# Fitting a minibinder to the surface of ribonuclease VapC

The surface we are looking at combines an alanine-rich helix, the strand that follows it, and a nearby tryptophan and tyrosine. It belongs to ribonuclease VapC from Verrucomicrobiota, and our 65-residue minibinder covers it with two helices joined by a loop. Nobody has measured binding here; every structure and outcome is a computer prediction.

Here is the target: MSSDVRFLDSSVVIRHFREGGSVSKRLESFAGLYLSSVALGELYSGANRSARPAENLAQIAAFITGVTIIVVDAETAKHYGQISAQLAAQGTPIPQNDLWIAACARQWGLTLATTDPHYTRIAGLSYEMW

And here is the starting binder: MSEEEKMRALDKARLKHLQDNLVTVEELKEEAEEEGVDESVIERIKSIIKKIRRLIKEMKRKLAQ

Predicted starting complex, target first:
Amino acid sequence: MSSDVRFLDSSVVIRHFREGGSVSKRLESFAGLYLSSVALGELYSGANRSARPAENLAQIAAFITGVTIIVVDAETAKHYGQISAQLAAQGTPIPQNDLWIAACARQWGLTLATTDPHYTRIAGLSYEMW
Amino acid sequence: MSEEEKMRALDKARLKHLQDNLVTVEELKEEAEEEGVDESVIERIKSIIKKIRRLIKEMKRKLAQ
Repeated sequence: MSSDVRFLDSSVVIRHFREGGSVSKRLESFAGLYLSSVALGELYSGANRSARPAENLAQIAAFITGVTIIVVDAETAKHYGQISAQLAAQGTPIPQNDLWIAACARQWGLTLATTDPHYTRIAGLSYEMW
Repeated sequence: MSEEEKMRALDKARLKHLQDNLVTVEELKEEAEEEGVDESVIERIKSIIKKIRRLIKEMKRKLAQ
């Protein structure tokens, strides 16, 4: 089951929008795609700041029709606290949004697809570099 | 949480998301029409709405089983 699904961060979605091609074909190969509400917020921020908000919002709307959005809840917060403490003890902080995204992926035991190496330091997180 | 409970929860999240996205996209259509945005963009938005409505029906059937 986990090999057939991927949890996405915004970096992979942005590559899909900009490059298409092999990234888009790879996304189509999975039985399920998941995206945190935090990563969705990053996508909305970019679209609303863009020269063509309506077009970019429509592009996001089309994409997320095919994915499942995972919201932050109290269980996510438990994972967040554990990861935050681990990274602080190691002296290896990551951006706050990435920490929430990792917490969501870890909560559900889903493999996080990302272009960002920040996630390699998080215990108990399955990740895949794209 | 059991694998069955996890999958059921994810399916329910999917339905909730589709319903929320429908509201968002309907609002986007109204805003785009008022702003006079290019018609091809508005037609794309309308197509997305039709797809979301179909997927909601499919997801409701799945969850009723």

Each candidate makes one mutation in the binder and is compared with the baseline, the best design up to that point.

## Candidate 1: R14E

With R14E, the binder is predicted to hold the target far more loosely. From the first helix, R14 hydrogen-bonds to the backbone of the target's T65 and V67 and rests against T68. Glutamate keeps only the T68 contact, and the binder's M7 also leaves the target's M1. Arginine can donate hydrogen bonds to backbone carbonyls and glutamate cannot, which probably explains the loss.

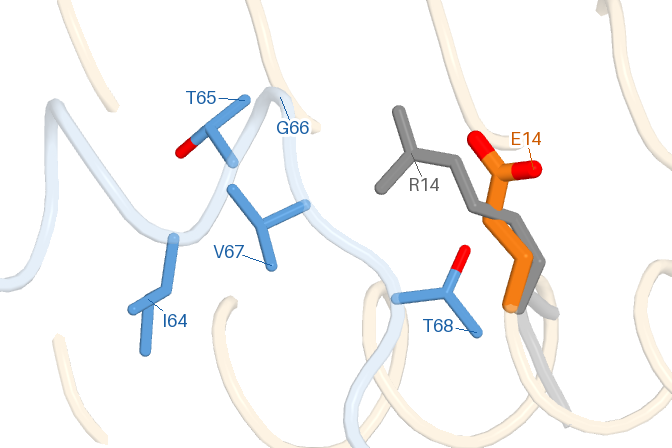
R14E beside the target's T65, V67 and T68, with the old side chain gray, the new one orange and target residues blue. The close-ups each come from a single predicted structure, whose polar contacts are dashed; the description keeps to bonds found in a majority of the models.

## Candidate 2: V41R

The V41R variant is expected to bind much less tightly than the baseline. V41, in the second helix, leans on the target's E55. You might imagine arginine forming a salt bridge there, but the variant has no reliably predicted placement on the target, so we cannot say what the arginine touches.

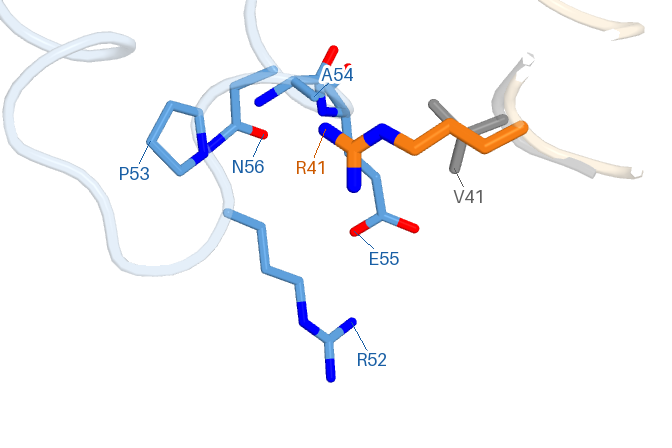
V41R, laid onto the earlier design's pose, near the target's A54 and E55.

## Candidate 3: A13M

As for A13M, predicted binding ends up about where it was. A13, in the first helix, only grazes the target's T68 and I69, while methionine reaches I70 and W108. The extra hydrophobic contact brings no clear gain, so alanine stays.

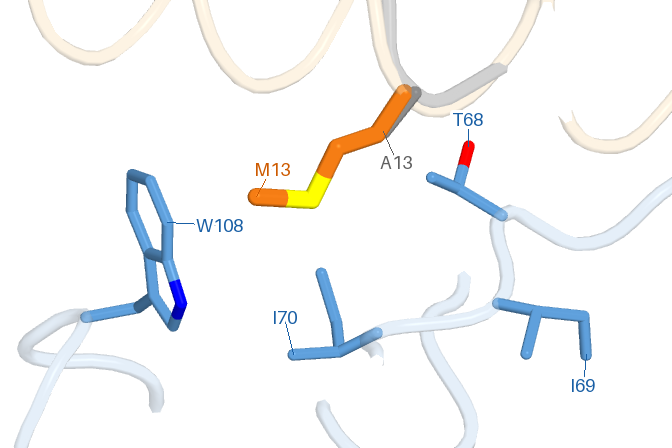
A13M with the target's T68, I69, I70 and W108.

## Candidate 4: L18K

L18K loosens the predicted binding. L18, also in the first helix, hardly meets the target's T65. Lysine hydrogen-bonds to that residue's backbone, and the binder's R14 gains a hydrogen bond to the target's T68. Meanwhile, the binder's M7 and K51 lose their contacts with the target's M1 and T65, respectively. New hydrogen bonds alone do not guarantee progress.

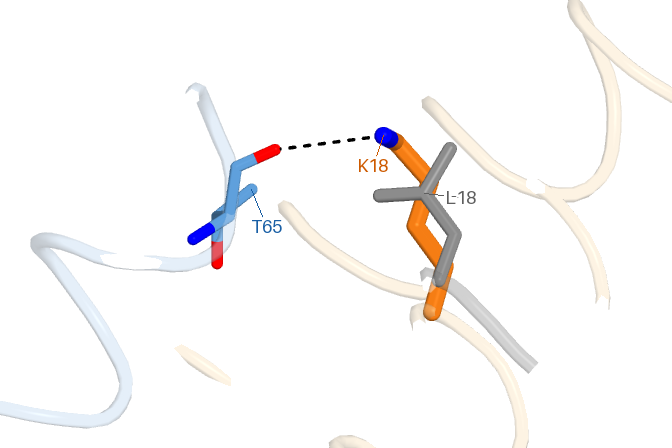
L18K next to the target's T65.

## Candidate 5: V37A

We expect the V37A variant to bind less tightly than the baseline. V37 sits in the loop and covers the target's A54. Alanine makes no lasting contact, and the binder's I48 also slips off the target's A61. Valine's reach seems to help seat this end of the binder.

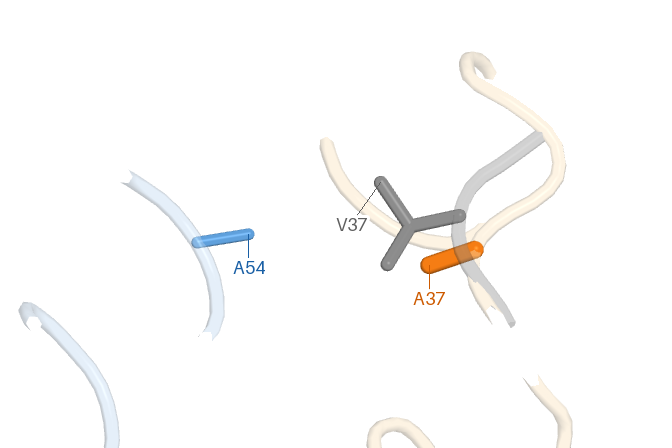
V37A near the target's A54.

## Candidate 6: R44F

With R44F, the binder ends up binding better in the prediction. R44, in the second helix, has no consistent contact with the target, whereas phenylalanine lies against the target's A58 and A62. Such small side chains leave an open, nonpolar patch that plausibly suits a flat ring. We carry R44F into the baseline.

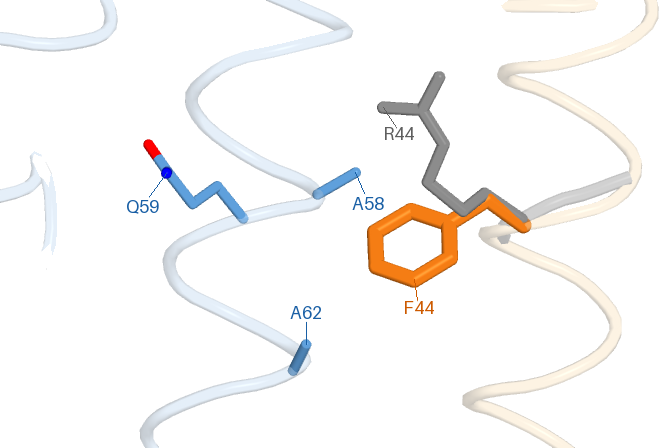
R44F with the target's A58, Q59 and A62.

## Candidate 7: K6Y

K6Y gives a looser predicted grip. Near the start of the first helix, K6 touches the target's M1 and W108 and hydrogen-bonds to the W108 backbone. Tyrosine preserves the interactions with W108 but lets go of M1. Lysine's flexible, positively charged chain may simply fit this corner better.

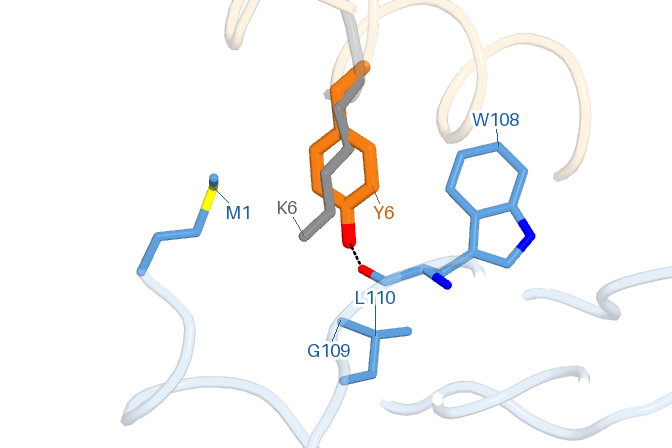
K6Y with the target's M1, W108 and G109.

## Candidate 8: V41H

The V41H variant should bind less tightly, according to the prediction. Histidine touches the target's E55, as valine does, but the binder's L28 and I45 lose the target's A58, and its V37 loses A54. Taken with the arginine result, this suggests that a bulky polar group here disturbs the surrounding packing.

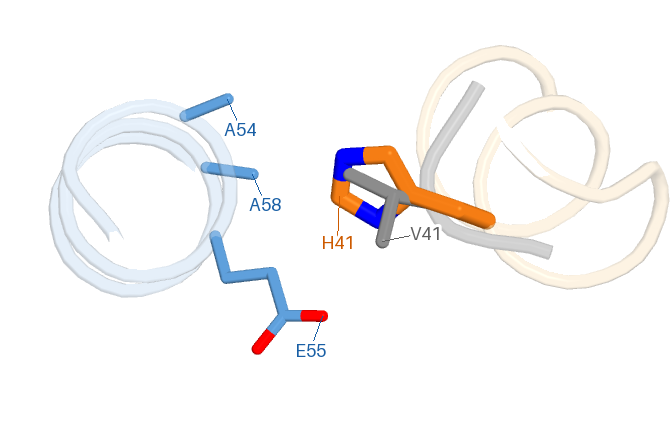
V41H with the target's A54, E55 and A58.

## Candidate 9: I48M

As for I48M, computed binding ends up far worse. From the second helix, I48 nestles against the target's A58, A61 and A62. Methionine gives all that up and merely brushes T65, while the binder's V37 and I45 come away from the target's A54 and A58. Both side chains are hydrophobic, so isoleucine's branched shape is probably what matters.

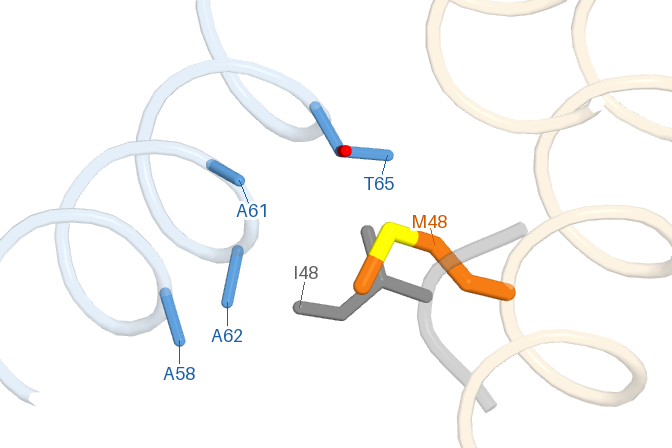
I48M with the target's A58, A61, A62 and T65.

## Candidate 10: H17V

With H17V, the modelled hold is weaker. H17, in the first helix, contacts the target's I64 and I69 and hydrogen-bonds to the I64 backbone. Valine retains only I69. The binder's L18 gains contact with the target's T65, but N21 loses its hydrogen bond to that threonine, K51 leaves it, and V37 leaves the target's A54. Histidine's particular fit appears to support its neighbors too.

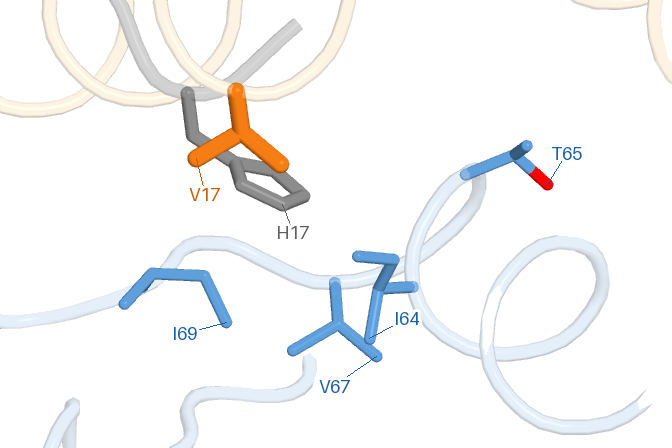
H17V with the target's I64, T65, V67 and I69.

## Candidate 11: V41L

The V41L variant is predicted to bind more tightly than the baseline. Leucine keeps valine's contact with the target's E55 and extends to A54, which the binder's V37 now largely gives up. Set beside arginine and histidine, it suggests that this position favors modest extra reach without polarity. V41L joins R44F in the baseline.

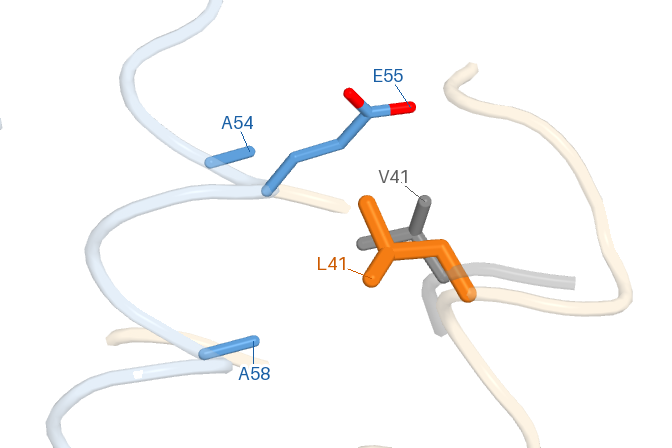
V41L with the target's A54, E55 and A58.

## Candidate 12: N21H

As for N21H, predicted binding ends up better. N21, in the first helix, touches the target's I64 and hydrogen-bonds to T65. Histidine does the same, adds packing against A61 and T65, and hydrogen-bonds to the A61 backbone. A ring offering both a flat face and polar nitrogens seems well matched to this mixed surface. N21H goes into the baseline.

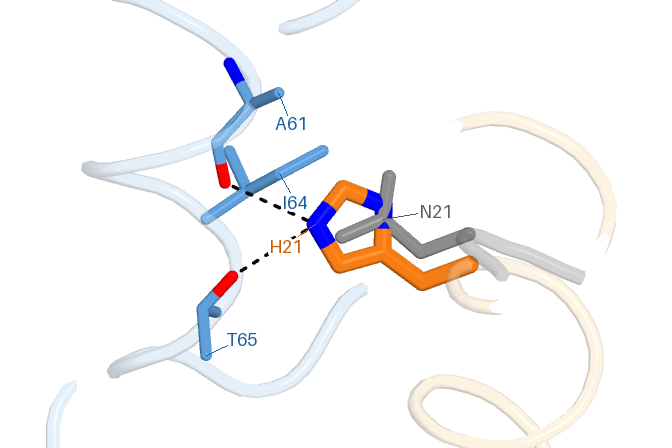
N21H with the target's A61, I64 and T65.

## Candidate 13: K6D

K6D is predicted to slacken the binder's hold. Lysine lies along the target's W108 and hydrogen-bonds to its backbone, while aspartate scarcely reaches it. Aspartate is short and cannot donate that bond. Since tyrosine keeps the bond and still falls behind, lysine's charge or flexibility may also count.

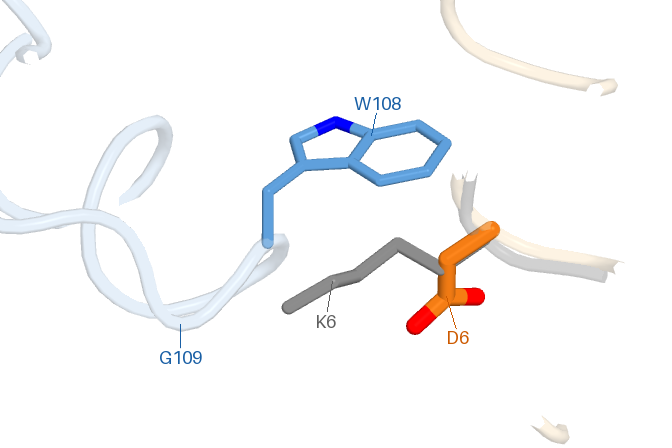
K6D near the target's W108 and G109.

## Candidate 14: K51N

We expect the K51N variant to bind about as well as the baseline. K51, in the second helix, rests on the target's T65, which asparagine only skims. Elsewhere, the binder's E3 picks up the target's M1. The lysine contact looks dispensable, but with nothing gained overall, K51 stays.

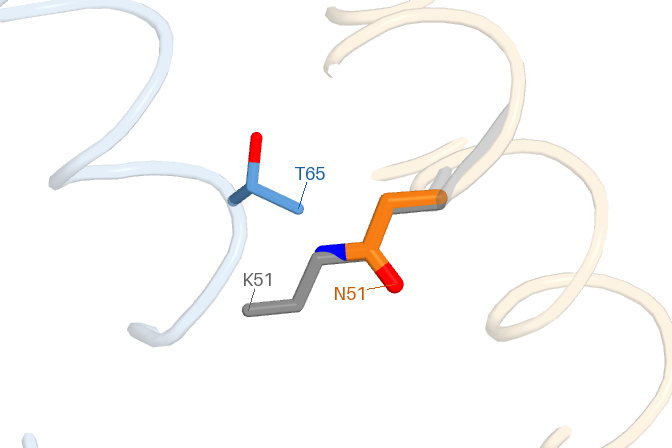
K51N beside the target's T65.

## Candidate 15: H17W

With H17W, the binder ends up worse in predicted binding. In the current baseline, H17 hydrogen-bonds to the backbone of the target's I64 and V67 and presses against I64 and I69. Tryptophan reproduces all of this, so the contacts do not explain the drop. The larger ring may be harder to accommodate.

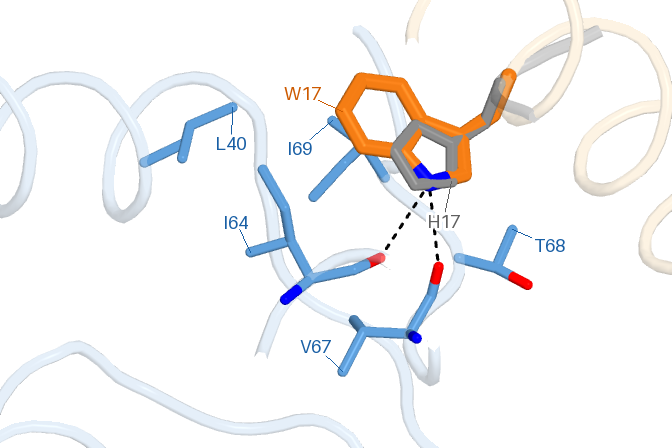
H17W with the target's I64, V67, T68 and I69.

## Candidate 16: L18H

L18H leaves the predicted binding far looser. Leucine and histidine both make only glancing contact with the target's T65, which tells us little about so large a change. Lysine also does worse here, so perhaps leucine supports the binder's own helical structure.

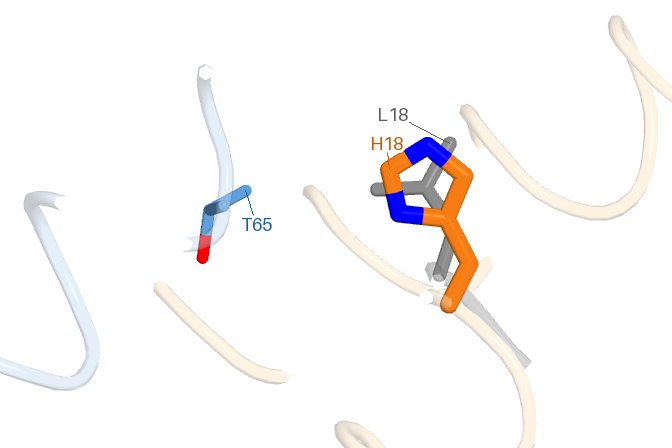
L18H near the target's T65.

## Candidate 17: E3D

The E3D variant is expected to match the baseline. E3, at the start of the first helix, just brushes the target's M1, and the shorter aspartate makes no persistent contact. Little seems to depend on that touch, and we keep E3.

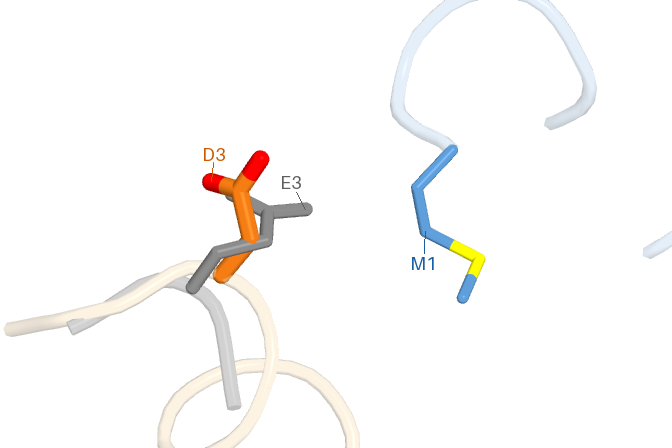
E3D near the target's M1.

## Candidate 18: V37A

As for V37A on the current baseline, predicted binding ends up about the same. Valine now only grazes the target's A54, and alanine has no stable contact. Why does the mutation cost less than in candidate 5? Probably because the binder's L41 now covers A54, although the baseline has changed elsewhere too. V37 stays.

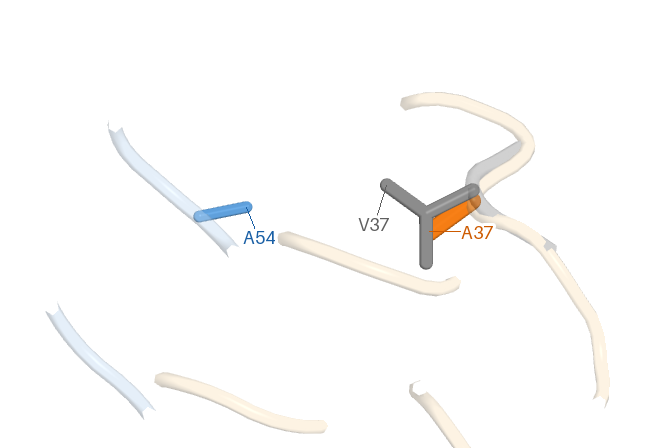
V37A on the updated baseline, near the target's A54.

## Candidate 19: H17F

With H17F, the computed hold is looser. Phenylalanine keeps histidine's packing against the target's I64 and I69 but cannot hydrogen-bond to the backbone of I64 or V67. Considering valine and tryptophan as well, the site seems to favor a ring that is both compact and able to hydrogen-bond.

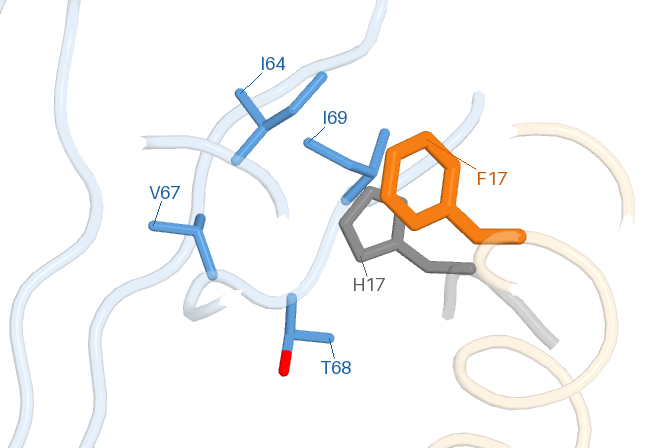
H17F with the target's I64, V67, T68 and I69.

## What this target wants

The best design carries V41L, R44F and N21H. It is predicted to bind far better than the starting binder, with a confidently modelled interface.

Here is its sequence: MSEEEKMRALDKARLKHLQDHLVTVEELKEEAEEEGVDESLIEFIKSIIKKIRRLIKEMKRKLAQ

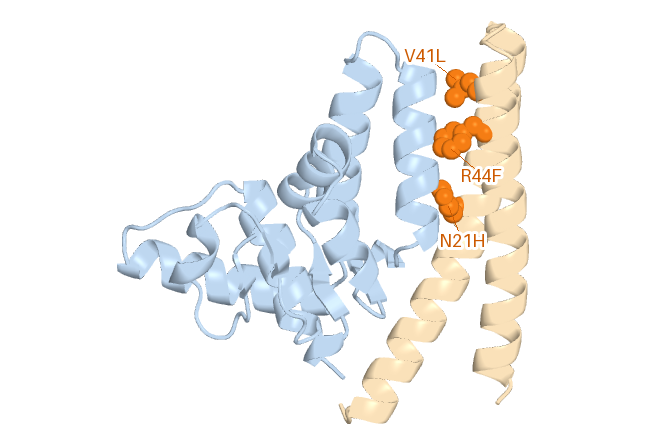
The final complex, with the target pale blue, the binder pale orange and the side chains that differ from the start as orange spheres.

Along the target's helix from A54 to A62, the predictions favor well-shaped hydrophobic side chains: leucine at binder position 41, phenylalanine at 44 and isoleucine at 48. The binder's L28, I45 and I52 add packing, though they are untested.

From the target's A61 through V67, they favor side chains that both pack and hydrogen-bond to the backbone, namely the binder's R14, H17 and H21. At the target's W108, they favor lysine at binder position 6, with the untested A9 and L10 alongside.

They argue against acidic residues at binder positions 6 and 14, tyrosine at 6, bulky polar groups at 41, methionine at 48, and the replacements tried for H17 and L18. Positions 3, 13 and 51 tolerate the changes tried, as does 37 in the final design. Throughout, an added contact seems most useful when the packing around it survives.